# Changing a minibinder against a thioredoxin-dependent peroxiredoxin

The target is a thioredoxin-dependent peroxiredoxin from Acetobacteraceae.

Target sequence: MIDIGDKAPSFRLQASHGREVDSGKLSGRPYLLYFYPRADTPGCTTQACGIQESLPKFDELDLTVIGVSPDPVAKIDKFAEKFGLQFPLASDPDHALADQYGTWVEKTMYGKMSFGMERSSFLVDGQGIVRGVWRKVKPDAHAALVAEAAAAL

Starting binder sequence: EYFAKEIAKEIRKLVDFYNGKPKLSKKDLREIRSDIMFLAKILYNAKKGEYSKEVKEEMIKLIHELHELLEDYDVKMPEEEIAEAIKEAEER

Here is the predicted structure of the unmutated complex.
Amino acid sequence: MIDIGDKAPSFRLQASHGREVDSGKLSGRPYLLYFYPRADTPGCTTQACGIQESLPKFDELDLTVIGVSPDPVAKIDKFAEKFGLQFPLASDPDHALADQYGTWVEKTMYGKMSFGMERSSFLVDGQGIVRGVWRKVKPDAHAALVAEAAAAL
Amino acid sequence: EYFAKEIAKEIRKLVDFYNGKPKLSKKDLREIRSDIMFLAKILYNAKKGEYSKEVKEEMIKLIHELHELLEDYDVKMPEEEIAEAIKEAEER
Repeated sequence: MIDIGDKAPSFRLQASHGREVDSGKLSGRPYLLYFYPRADTPGCTTQACGIQESLPKFDELDLTVIGVSPDPVAKIDKFAEKFGLQFPLASDPDHALADQYGTWVEKTMYGKMSFGMERSSFLVDGQGIVRGVWRKVKPDAHAALVAEAAAAL
Repeated sequence: EYFAKEIAKEIRKLVDFYNGKPKLSKKDLREIRSDIMFLAKILYNAKKGEYSKEVKEEMIKLIHELHELLEDYDVKMPEEEIAEAIKEAEER
């Protein structure tokens, strides 16, 4: 399981706004990689809007932000358009990246087992080393936690 | 059977409505909780053969979808009671 001090896994994913996010192009600068269960749901919307509102602060900190969900890019594009989300939201439809971060997890609900993407966030420094880990993070607390951790880099 | 189908259709509309909101109020959370309990009660009280497999599966699916709306909020549900209601309905 990824933890503080580990080298962050590489990735190359399709994202919102016709973009591709490539970890190789992030070298030398810190980034936040956050995982969320499903686009266009109240918790995921609260989290994404909090990030959007904090983008000026993250820009001051030279922090790139990338969101990741298992949704198809088309659904992610609609989500971004609906709420005016300007940062990249990437698609991990086979949950391959989530598996490497340990964020594709087993859930049991009323006696039924399933799998889903757990709301998690990872701060990676300019050297590609994990410096912050938040698993099961609360949507409304997320942006402030990240800003604090990123300022201490 | 007909009334259960209509109830399920109405609750399906509510699920879609709640998912479309950017944030859920305390009133929304109470209503979601109430809808879960209402569906569970229907399933628990169902007599053998009263509902088709399709109707029961839809009500169970709605319970799960409604609960997913609550996962980011600190809402406690009587999980064992709900699980029992689902199990009993599937066995009937």

All structures here are modeled, so every effect on binding is a prediction rather than a measurement.

Mutant 1. K13E/K48E reverses two binder charges, in helix 1 and a loop, where neither lysine keeps contact with the target. Predicted affinity is about the same, and the parent sequence stays. The glutamates also remain off the interface, although binder N19 gains a hydrogen bond to target R38.

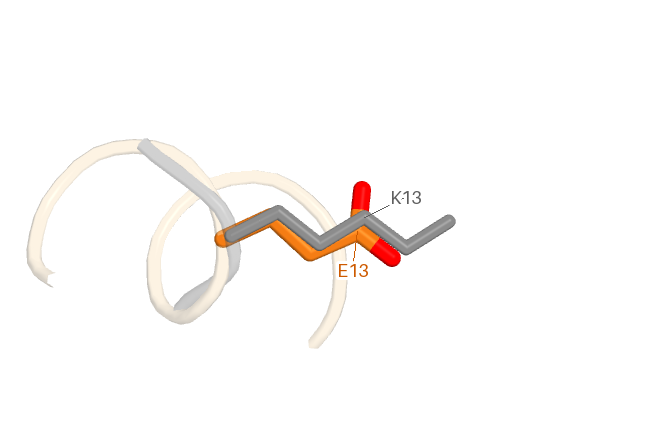
K13E, with the old side chain gray and the new one orange; target residues, blue in close-ups, are too distant to appear. Only one of the repeated predictions is pictured each time, with dashes for its possible hydrogen bonds; only those that persist from model to model count as bonds in the text.

Mutant 2. In N19S/N45E/D74G, N19 in helix 1 grazes target R38, D40, T41 and P42, N45 in helix 2 has no lasting contact, and loop residue D74 forms a salt bridge with target K138. Computed binding goes down. The model cannot place this binder reliably. Glycine cannot pair with K138 and may loosen the loop, but the other changes could contribute.

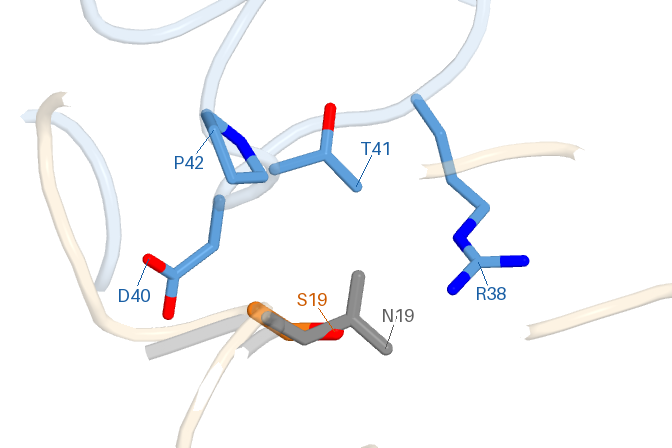
N19S with target R38, D40, T41 and P42.

Mutant 3. G20V/K23R alters the end of helix 1, where G20 brushes target K82, and the following loop, where K23 brushes target P42 and T46. Predicted affinity falls sharply, and no dependable binding mode emerges. Glycine often ends helices with backbone angles that valine resists, so this turn may be distorted.

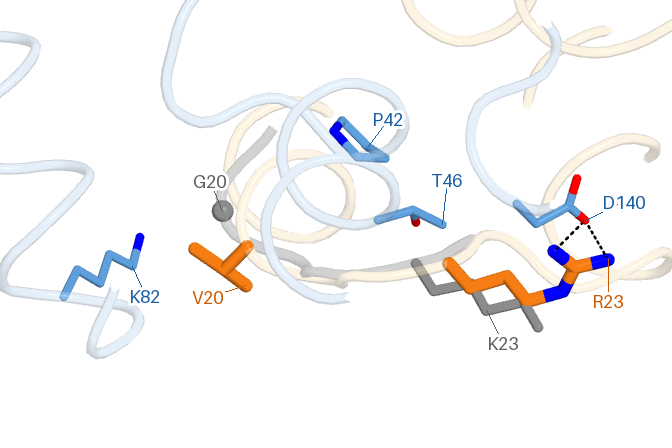
G20V/K23R with target P42, T46, K82 and D140.

Mutant 4. I36L/A83G changes two neighbors of target Y110: I36 in helix 2 just reaches it, and A83 in helix 4 rests against it. The calculation disfavors this mutant. L36 remains a marginal contact, and G83 becomes one. Removing alanine's methyl group probably weakens both the tyrosine's seat and the helix, though the changes are not tested separately.

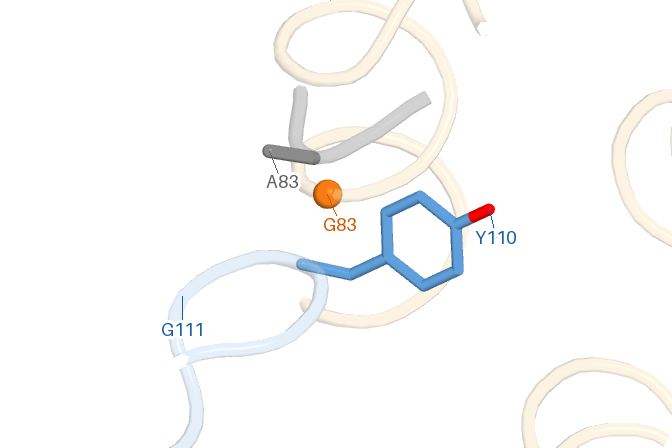
A83G with target Y110 and G111.

Mutant 5. K23L/E68D/E79D replaces the loop lysine near target P42 and T46, a helix 3 glutamate paired with target R38, and a helix 4 glutamate lying against target Y110. Predicted affinity is much lower, with the binder's placement uncertain. Aspartate keeps the charge but is shorter and less suited to helices, so it may not reach these partners.

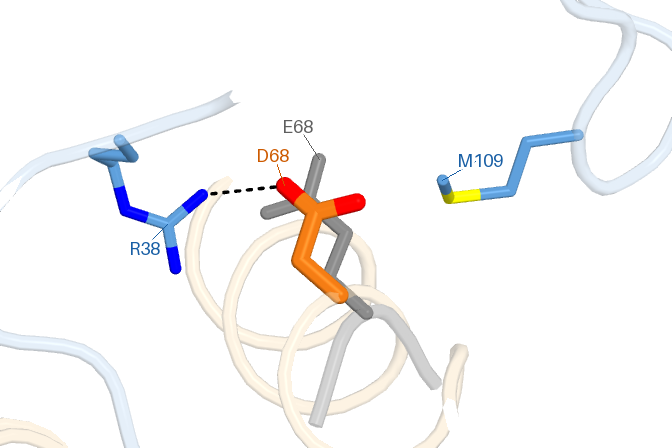
E68D with target R38 and M109.

Mutant 6. Next comes H67W/D72L/M77W. H67 in helix 3 contacts target M109 and Y110, hydrogen-bonding to the latter. In the following loop, D72 pairs with target R119 and touches target P139, while M77 skims Y110. Computed binding goes down steeply, leaving no trustworthy arrangement. The tryptophans may crowd Y110, and leucine cannot balance the arginine's charge.

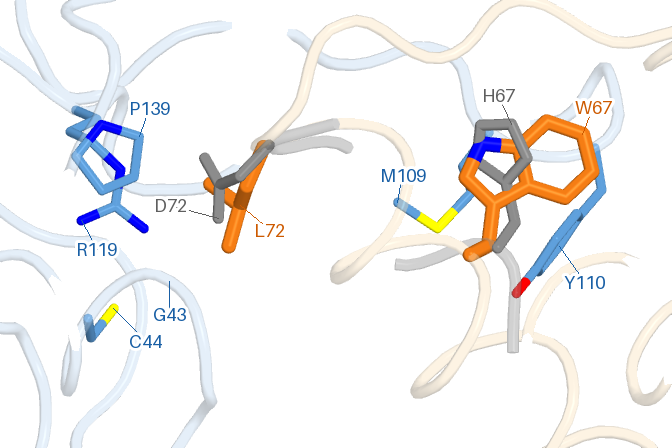
H67W/D72L with target G43, C44, M109, Y110, R119 and P139.

Mutant 7. In H64Y/E71D/E90Q, H64 in helix 3 lies against target M109, Y110 and K112. E71 in that helix forms a salt bridge with target K107, and E90 in helix 4 with target K112. Predicted affinity holds roughly steady, and the parent sequence is kept. Y64 retains the histidine's partners, but both salt bridges disappear. Either they are dispensable or tyrosine offsets their loss.

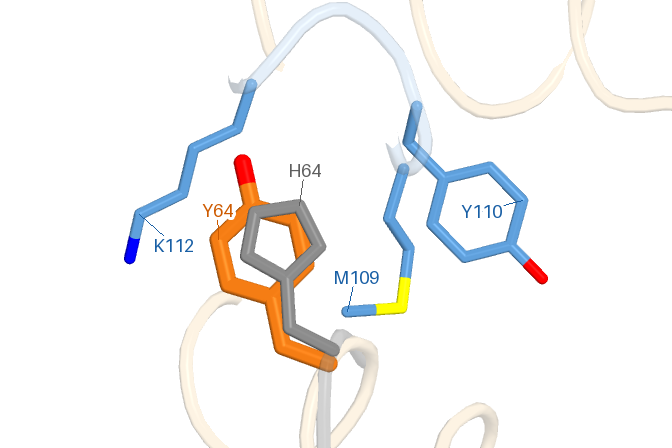
H64Y with target M109, Y110 and K112.

Mutant 8. K48E/H64L changes the loop lysine away from the interface and the histidine beside target M109, Y110 and K112. Predicted affinity rises greatly, and this becomes the parent sequence. E48 makes no stable contact. L64 keeps M109 and K112 but releases Y110, against which binder M77 now settles. Leucine plausibly suits the nonpolar methionine and the lysine's hydrocarbon stem. Mutant 1 also carried K48E without benefit, which points toward H64L without isolating it.

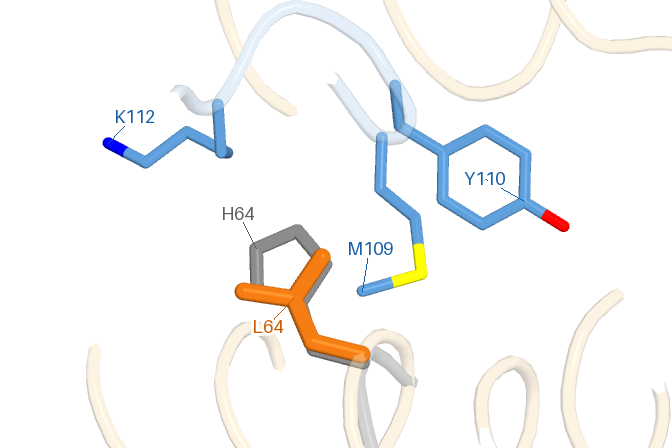
H64L with target M109, Y110 and K112.

Mutant 9. I63R/H67I replaces two helix 3 residues that hold target Y110, with H67 also supplying a hydrogen bond and touching target M109. It is strongly disfavored by the calculation. The binder shifts, leaving R63 and I67 only glancing contacts with target T108 and K107, respectively. Binder L64 trades M109 for target K107 and S114, and binder E65 meets target R38. Binder P22 loses its backbone hydrogen bond to target T46, and binder L24 leaves target P42. The Y110 pocket thus appears to position the whole binder.

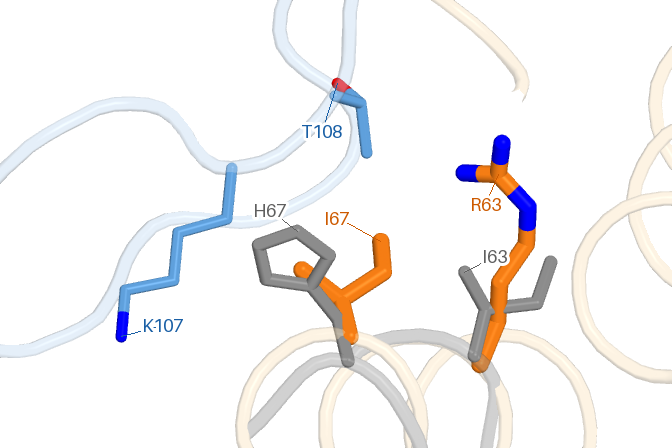
I63R/H67I with target K107 and T108, the old binder overlaid on the new pose.

Mutant 10. E48K/K61E/I63R reverses charges at loop position 48 and helix 3 position 61, both off the interface, and replaces the isoleucine against target Y110. Computed binding goes down markedly, and the complex is poorly defined. I63R is shared with mutant 9, suggesting that a long, charged side chain fits this pocket badly, though it is never tested alone.

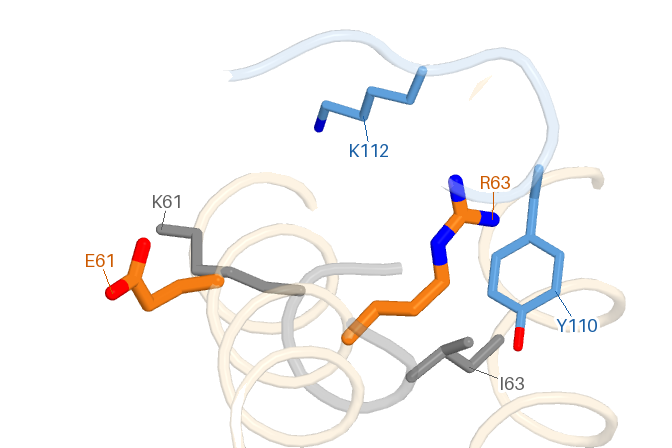
K61E/I63R with target Y110 and K112.

Mutant 11. E71R/D72N/E90M replaces the acids paired with target K107, R119 and K112, respectively. A large fall in predicted affinity follows, without a credible bound structure. Mutant 7 tolerated losing the bridges at 71 and 90, so likelier causes are neutralizing D72 or placing arginine near K107.

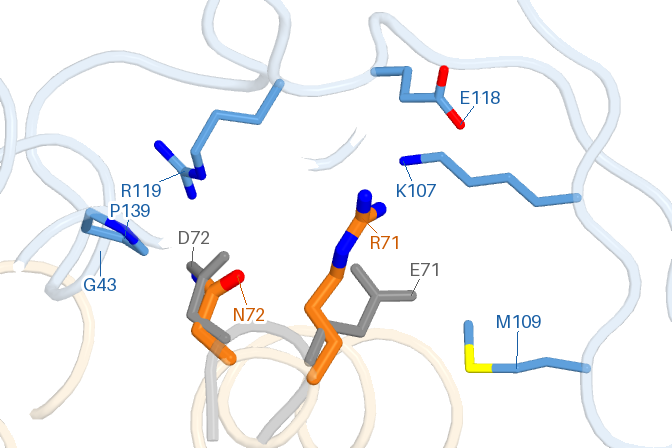
E71R/D72N with target G43, K107, M109, E118, R119 and P139.

Mutant 12. L14E/D35L/K61S changes positions in helices 1, 2 and 3, none in sustained contact with the target. Predicted affinity is higher, and all three changes pass into the parent sequence. The new residues also stay off the interface, so contacts do not explain the gain. An effect on the binder's fold or overall charge is possible.

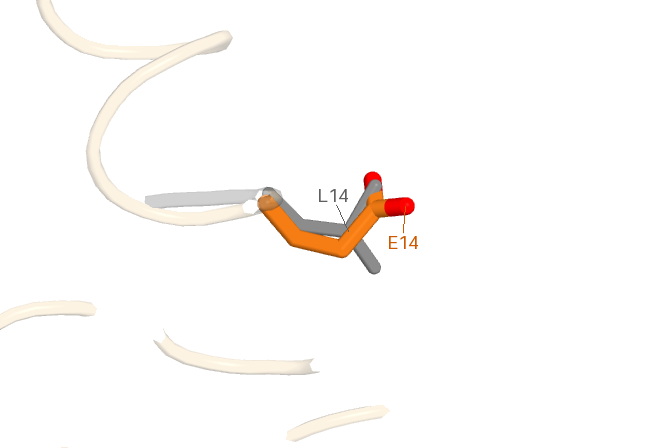
L14E, with no target residue near enough to draw.

Mutant 13. In K21E/E71S, loop residue K21 lightly touches target T41 and P42, and E71 pairs with target K107. Predicted affinity falls far below that of the parent sequence. E21 keeps the light contacts, while S71 has no lasting partner. The bridge was also absent in mutant 7, so its loss is an incomplete explanation. Negative charge at 71 may matter, or E21 may be repelled by nearby target D40.

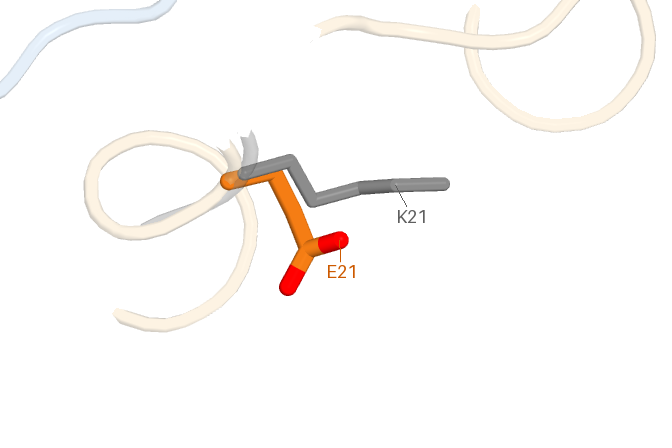
K21E, shown without any target residues.

Mutant 14. L64F/M77F/E90L replaces the leucine against target M109 and K112, the methionine against target Y110, and the glutamate paired with K112. The calculation heavily disfavors it. F64 adds Y110 to its contacts, but F77 and L90 hardly reach Y110 and K112, respectively, and binder E68 loses its contact with M109. Since Y64 was tolerated in mutant 7, a ring at 64 need not be the problem; rigid phenylalanine may fit position 77 less well than flexible methionine.

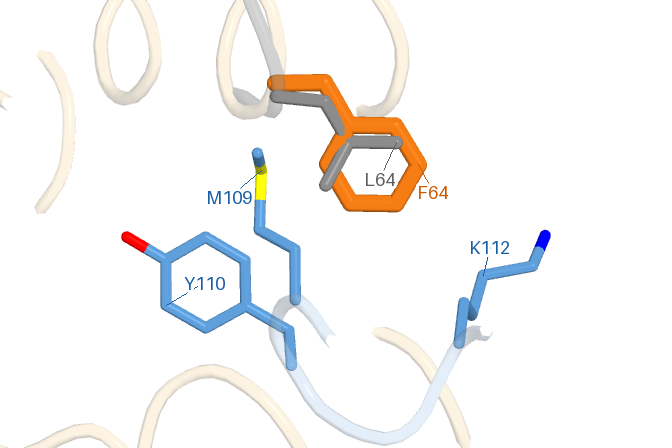
L64F with target M109, Y110 and K112.

Mutant 15. N19Y/L64Y/H67W puts large rings in place of N19, now hydrogen-bonded to target R38, L64 against target M109 and K112, and H67 against M109 and target Y110. Predicted affinity is far lower, and the binding mode is unresolved. H67W also appears in mutant 6, making crowding at 67 a plausible but unproven cause.

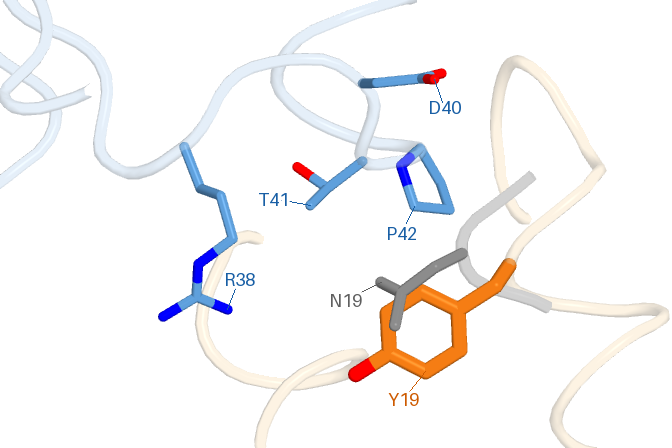
N19Y with target R38, D40, T41 and P42.

The best design overall is mutant 12, which carries L14E/D35L/K48E/K61S/H64L. Its interface is modeled with confidence, and its predicted affinity is much higher than that of the starting binder.

Final binder sequence: EYFAKEIAKEIRKEVDFYNGKPKLSKKDLREIRSLIMFLAKILYNAKEGEYSKEVKEEMISLILELHELLEDYDVKMPEEEIAEAIKEAEER

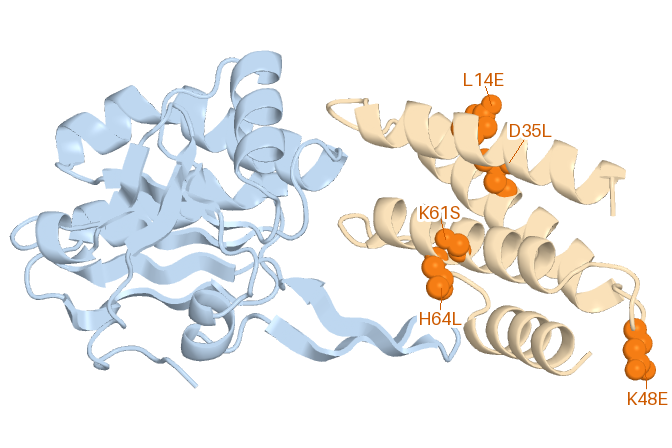
The final complex, with the target pale blue, the binder pale orange and the changed side chains as orange spheres.

The predictions favor a close-fitting pocket around target Y110, built from binder I63, M77, E79, I82, A83 and I86, with H67 supplying a hydrogen bond. Beside it, they favor leucine at 64 against target M109 and K112.

Around this center, the preferred designs keep acids facing the target's basic residues: E68 with R38, D72 with R119, and D74 with K138. The bridges from E71 to K107 and E90 to K112 appear more negotiable, although every mutant lacking an acid at 71 fares poorly. Binder N19 hydrogen-bonds to R38, the backbones of binder G20 and P22 to target K82 and T46, and binder L24 and L69 cover target P42.

Judging from combined changes, the calculation argues against arginine at 63, replacing H67, aromatic rings at 77, glycine at 83, shortening E68 and E79, removing the charges at 72 and 74, and disturbing the turn from 20 to 23.